# Minibinder changes against Flavobacterium Immunity protein 8

Target, Immunity protein 8 from Flavobacterium (possibly a single domain of it): MQTEYSFREVVNKRAYSVRIVFDIDRFNYEERKLDNYDFVYSADDRWRLTCEFAVKLFFQSFGTKLIEERVIIKIPFIDWDPFHTVDTIVLYSVIKGLSEAFNLNSDEFEFNIEDRKICLPLI

Starting minibinder, 72 residues: MSKKRFLHIYLLDEDGVDDEKLKRLFAEQTEKAIKEADESVVVILDFKEKSVKQKIVGENDEFEEVKLEDVQ

Co-folded model of the target and the binder:
Amino acid sequence: MQTEYSFREVVNKRAYSVRIVFDIDRFNYEERKLDNYDFVYSADDRWRLTCEFAVKLFFQSFGTKLIEERVIIKIPFIDWDPFHTVDTIVLYSVIKGLSEAFNLNSDEFEFNIEDRKICLPLI
Amino acid sequence: MSKKRFLHIYLLDEDGVDDEKLKRLFAEQTEKAIKEADESVVVILDFKEKSVKQKIVGENDEFEEVKLEDVQ
Repeated sequence: MQTEYSFREVVNKRAYSVRIVFDIDRFNYEERKLDNYDFVYSADDRWRLTCEFAVKLFFQSFGTKLIEERVIIKIPFIDWDPFHTVDTIVLYSVIKGLSEAFNLNSDEFEFNIEDRKICLPLI
Repeated sequence: MSKKRFLHIYLLDEDGVDDEKLKRLFAEQTEKAIKEADESVVVILDFKEKSVKQKIVGENDEFEEVKLEDVQ
């Protein structure tokens, strides 16, 4: 399944934007572990570490809701530019995009771009 | 009754975030956690220095550097 998440906001006269493309495959396995996922990243290397960390955080916070699934998460493309894209919105957008792709409630996922702060529930 | 735990992540992705802002954010989060009696982990993720520092509210006196894979 291919989906995308776009972030575009103006805060204190500074514009932030990024668009992240996801390609997600979901399978049912009879004997699945929690945290049974694979991550494949083939977008621009500038964001690789940020995206890897974001995927890890996503599964730490939401992984128990995906029990009995094997998941392959691919990020084949990120539409970004040096003036409007920062690591903070990339990390946020990966987590938010994944939560939407899995139809998960993210009400407890908080984001304040001015404070550079993210709050996630822990299991 | 179990208290929910939260991960509070402060992201340093630009020059211009100084030590005084970090100290203020840490103090505010610590005060909030004590007031709410929550079992929080505070993480500072520095994308420029590629470093991660972690404090568990109620256990640590100071932030400790950790590897990305060892966060909480």

The site combines a target strand, R116 to L120, with a helical surface carrying L49, T50, F53, D87 and T88. The binder's first strand pairs with the target strand through backbone hydrogen bonds, while binder L45, F47 and L68 lie against the helices.

All structures and binding outcomes here come from computation, not measurement. Each candidate is built on the reference, the best design so far, and compared with it. Changes always refer to binder residues.

## I9R, K21V and L68F

Predicted binding is reduced, and the candidate has no reliable pose. In the reference, strand residue I9 touches target L57, loop residue L68 rests on target F53, and helix residue K21 hardly reaches the target. Placing charged arginine beside leucine may be costly, but the changes cannot be separated.

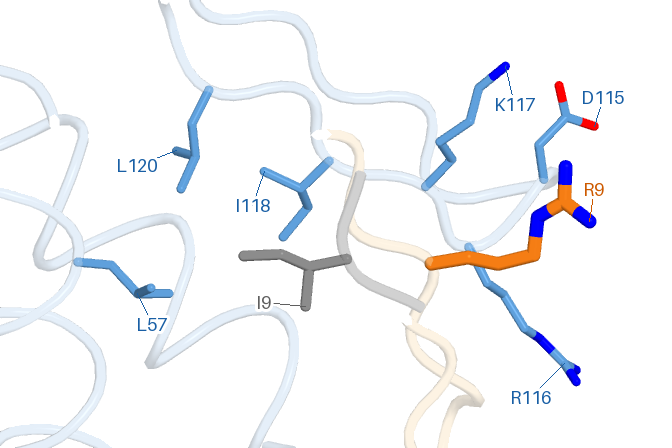
I9R near target L57 and I118, with the old side chain gray, the new one orange and target residues blue. Dashes in these pictures mark polar contacts in a single prediction; the text counts only contacts that most of the models share.

## L11F and F47Y

Predicted binding is essentially unchanged, so the reference stays. On the first strand, F11 keeps leucine's contacts and also reaches target D87 and L91. In its loop, Y47 trades target T50 and D87 for R46. Gains and losses may cancel.

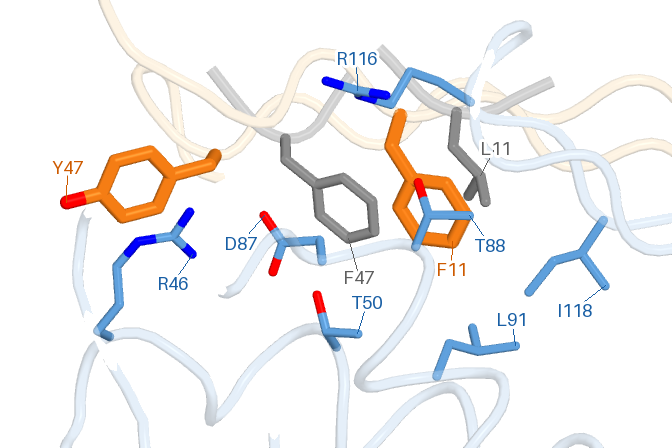
L11F and F47Y among target R46, T50, D87, T88 and L91.

## D13V and F47H

The calculation strongly disfavors this pair and finds no dependable pose. Loop residue D13 hydrogen-bonds to target T88 and forms a salt bridge with target R116, which valine's side chain cannot do. Histidine also makes position 47 more polar.

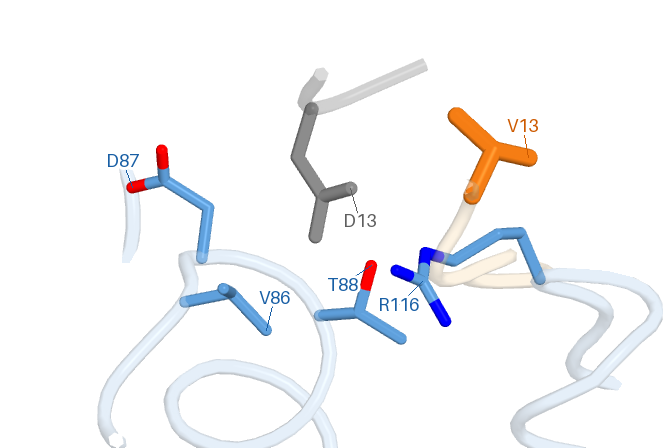
D13V beside target T88 and R116, overlaid on the reference pose.

## Y10W, D13Y and F47Y

This candidate underperforms by a wide margin in silico, and its placement is uncertain. Tryptophan enlarges a strand residue lying against target K117, and tyrosine removes D13's charge. F47Y appeared earlier without a net penalty, so suspicion falls on the other changes.

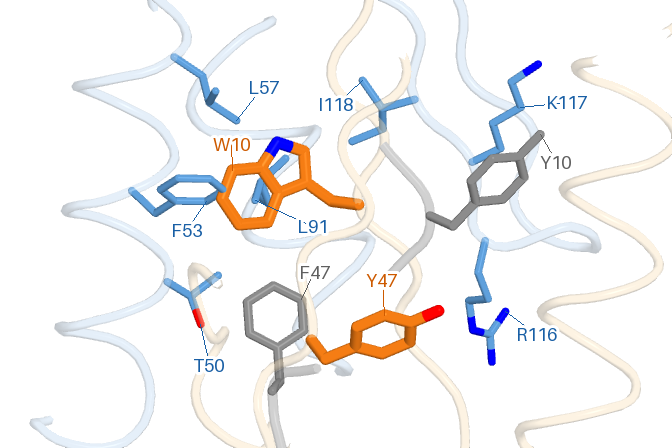
Y10W and F47Y near target K117, T50 and F53, overlaid on the reference pose.

## Y10H, D13L and Q72L

Much weaker binding is predicted, with no trustworthy pose. Histidine shrinks the ring against target K117, and terminal Q72 only grazes target L122 in the reference. Leucine resembles aspartate in shape but lacks its carboxylate, a plausible source of the loss.

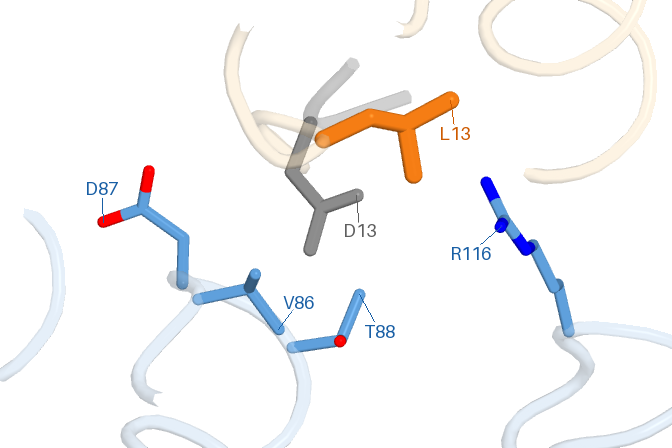
D13L beside target T88 and R116.

## K4R and H8F

The pair is disfavored by the calculation and cannot be placed confidently. Loop residue K4 forms a salt bridge with target E108, which arginine could in principle keep. Strand residue H8 lies against target K117 and C119, where phenylalanine adds bulk and removes polarity. The contacts do not settle the cause.

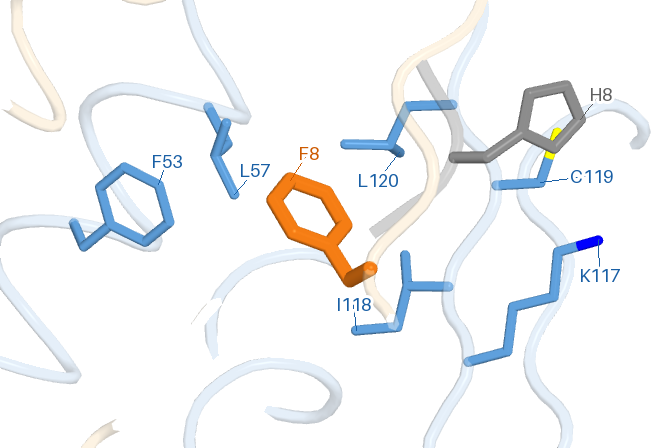
H8F near target K117 and C119, overlaid on the reference pose.

## F6M, D13W and L68D

Predicted binding is greatly reduced, and no convincing pose emerges. Methionine replaces the strand's ring against target C119 and P121, while aspartate puts charge where L68 meets target F53. Every replacement of D13 accompanies a large loss, suggesting that its polar contacts matter, although none is tested alone.

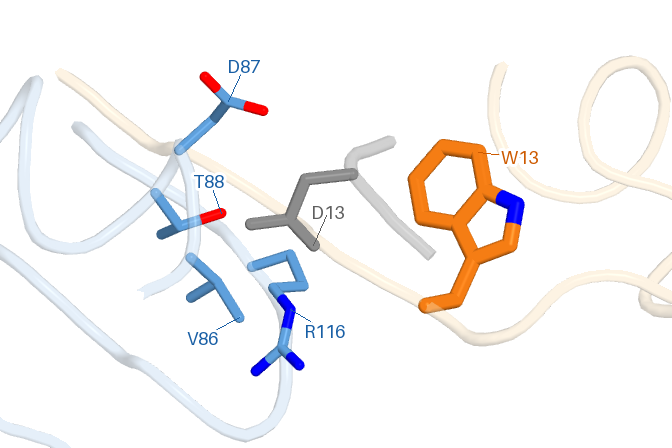
D13W beside target T88 and R116, overlaid on the reference pose.

## L7F and H8V

This candidate is predicted to bind more weakly, and its pose is unresolved. L7 pairs with the backbone of target L120 and touches target L122. Phenylalanine may crowd that spot, while valine may cover target K117 and C119 less well than H8.

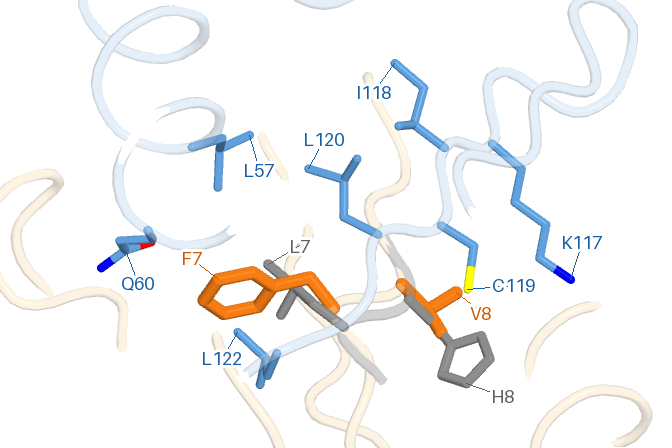
L7F and H8V along target K117, C119, L120 and L122.

## E14D and F47M

Predicted binding is improved, and both changes enter the reference. Loop position 14 makes no lasting contact with either acid. M47 lies against target L49, T50 and F53, whereas F47 touched T50 and D87. Flexible methionine may fit this largely hydrophobic patch better, though the pairing prevents firm credit. Binder L11 and L45 also reach target L91.

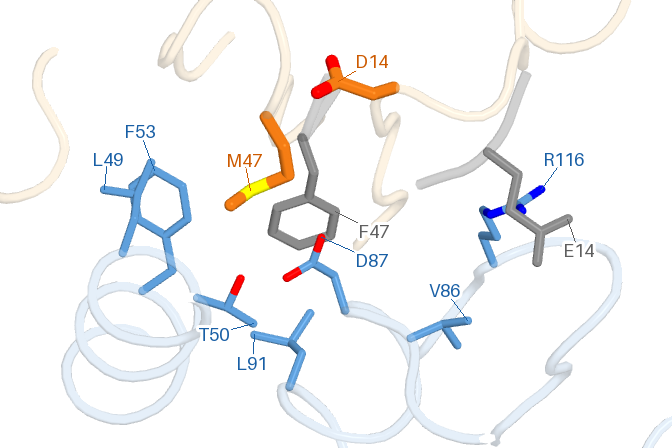
F47M and E14D with target L49, T50, F53, V86 and R116.

## L7V and E69Q

The candidate underperforms in silico. V7 retains the strand pairing and touches target L122, but loses leucine's packing against target L120, probably because it is shorter. Loop position 69 also loses a backbone hydrogen bond to target K56.

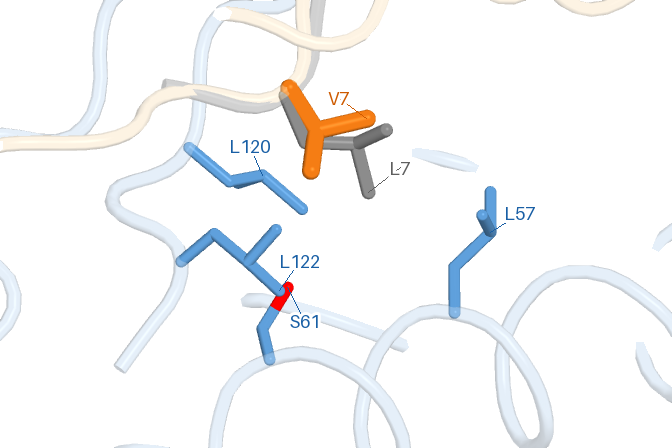
L7V beside target L120 and L122.

## F6A and D15P

The calculation disfavors these changes. Alanine merely brushes target C119 and P121, which F6 covered, and binder K4 loses its salt bridge with target E108. Loop residue D15 had only a glancing contact with target R116, so the missing ring is the likelier cause, although proline also constrains the backbone.

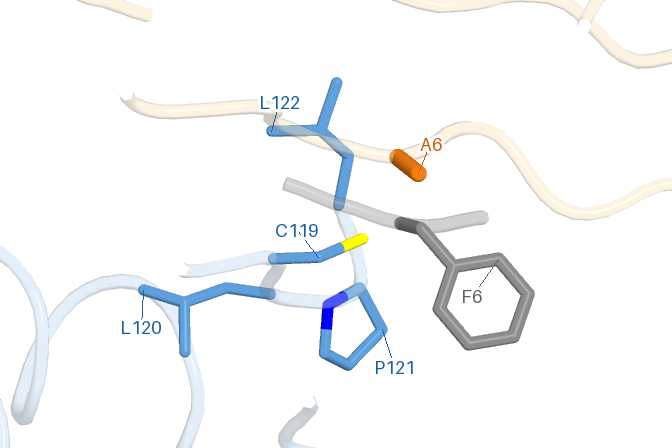
F6A beside target C119 and P121.

## F6A and K21F

Predicted binding is reduced, this time without a reliable pose. Helix residue K21 has no persistent target contact in the reference. A second loss involving F6A supports a role for the ring against target C119 and P121.

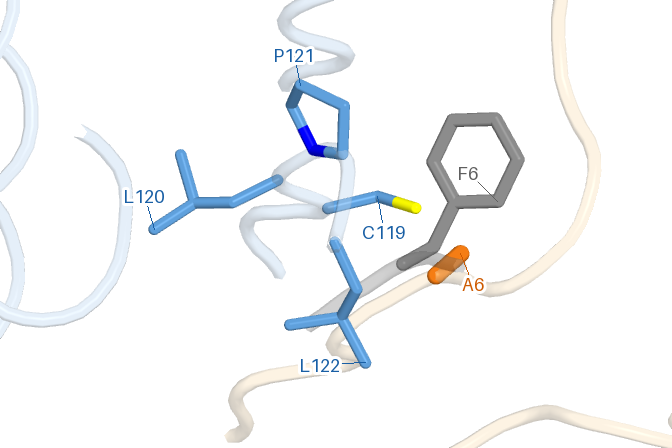
F6A with target C119, L120, P121 and L122.

## L11F, D14E and S40D

This candidate is predicted to bind far more tightly and becomes the reference, with a shifted pose. F11 adds target T88 to leucine's contacts with D87 and L91. E14, previously a non-contacting aspartate, touches target V86, hydrogen-bonds to target T88 and forms a salt bridge with target R116, taking the polar role D13 had at the start. Loop position 40 stays off the target.

In the new pose, binder D15 pairs with target R14, and the first helix lies against target L49 and F53. E14 made no lasting contact in the starting design, and L11F gave no net gain alongside F47Y, so the benefit probably depends on the combination and the shift.

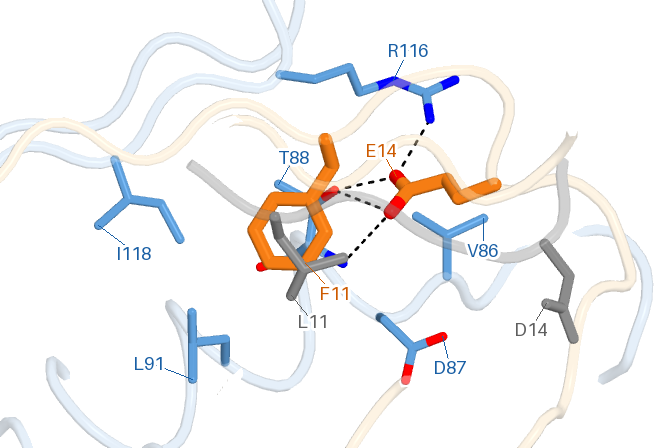
L11F and D14E among target V86, D87, T88, L91 and R116.

## Y10F and E20P

The calculation shows no clear preference, and the reference stays. F10 rests on target K117 as tyrosine did, suggesting that the hydroxyl is dispensable. In the helix, P20 loosens glutamate's contact with target L49 without evident net cost.

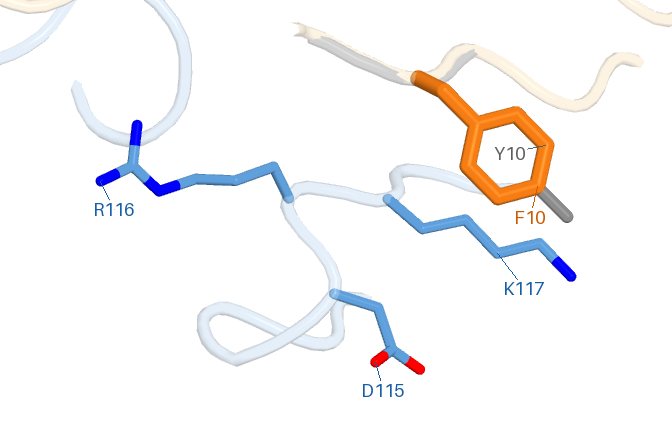
Y10F beside target K117.

## L7N and D15R

Weaker binding is predicted. Polar N7 keeps the backbone bond to target L120 but loses the packing against L120 and target L122. R15 gains contact with target F83, yet replaces the salt bridge to target R14 with neighboring positive charges. Either change could explain the loss.

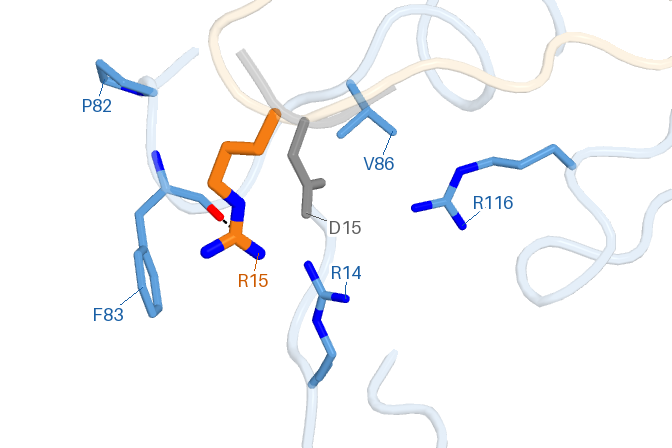
D15R near target R14 and F83.

## D18N and A27M

Predicted binding stays about level, and neither change is kept. In the loop, N18 still touches target R46 but loses aspartate's salt bridge. In the helix, M27 meets target F53 as alanine did. Binder K23 gains a hydrogen bond to target T50, possibly offsetting this loss and that of the bridge between binder D15 and target R14.

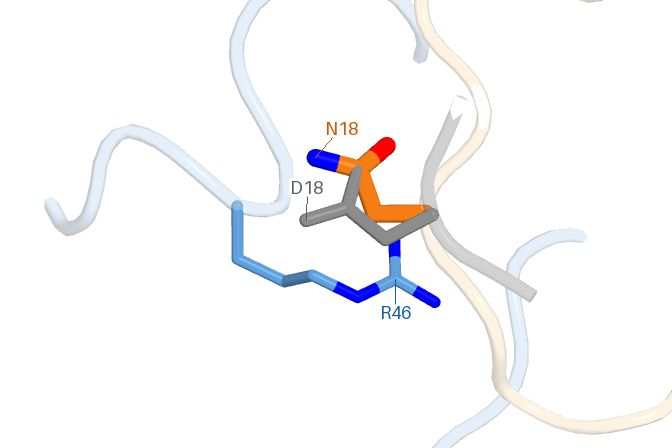
D18N beside target R46.

## D18S and E20D

The candidate performs much like the reference in silico and is not adopted. S18 hydrogen-bonds to target R46 in place of the salt bridge, and the shorter D20 still touches target L49. Position 18 appears not to need a charge.

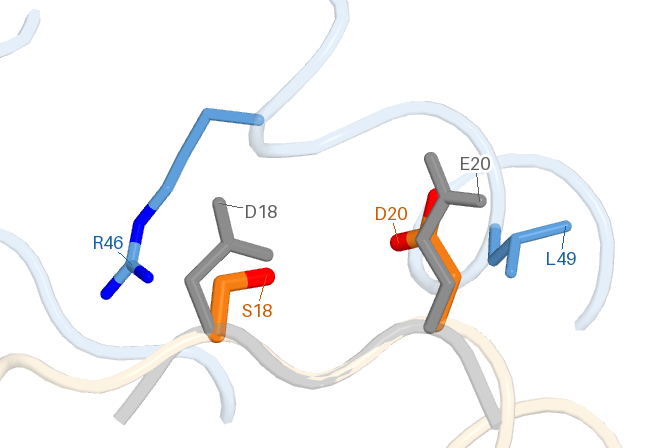
D18S and E20D beside target R46 and L49.

## Final design

The best design overall comes from the L11F, D14E and S40D candidate: MSKKRFLHIYFLDEDGVDDEKLKRLFAEQTEKAIKEADEDVVVILDMKEKSVKQKIVGENDEFEEVKLEDVQ

It differs from the start by L11F, S40D and F47M, since position 14 returns to glutamate. It is predicted to bind far more tightly than the starting design, with a confidently modelled interface.

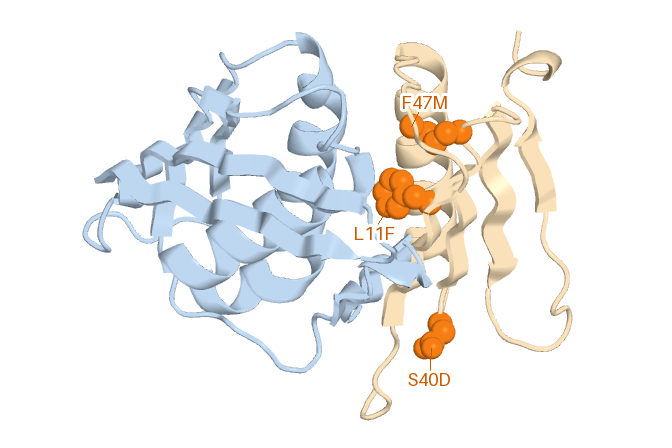
The final complex, with the target pale blue, the binder pale orange and side chains that differ from the start as orange spheres.

## What the target wants

The predictions favor a binder strand paired with the backbone of target R116 to L122. Along it, they favor phenylalanine at binder position 6 against target C119 and P121, leucine at 7 against target L120 and L122, and tyrosine or phenylalanine at 10 against target K117. The best design places F11 against target D87, T88 and L91.

A loop carboxylate reaching target T88 and R116 appears central, supplied by binder D13 at first and E14 after the shift. In the final pose, binder F26, A27 and T30 cover target F53, while M47 is no longer among the contacts. Binder positions 18, 20 and 27 tolerate the changes tried.

The predictions argue against removing that carboxylate, shrinking F6, replacing L7 or H8, and putting positive charge at binder position 9 or 15. Each warning is an inference, because every candidate carries several changes.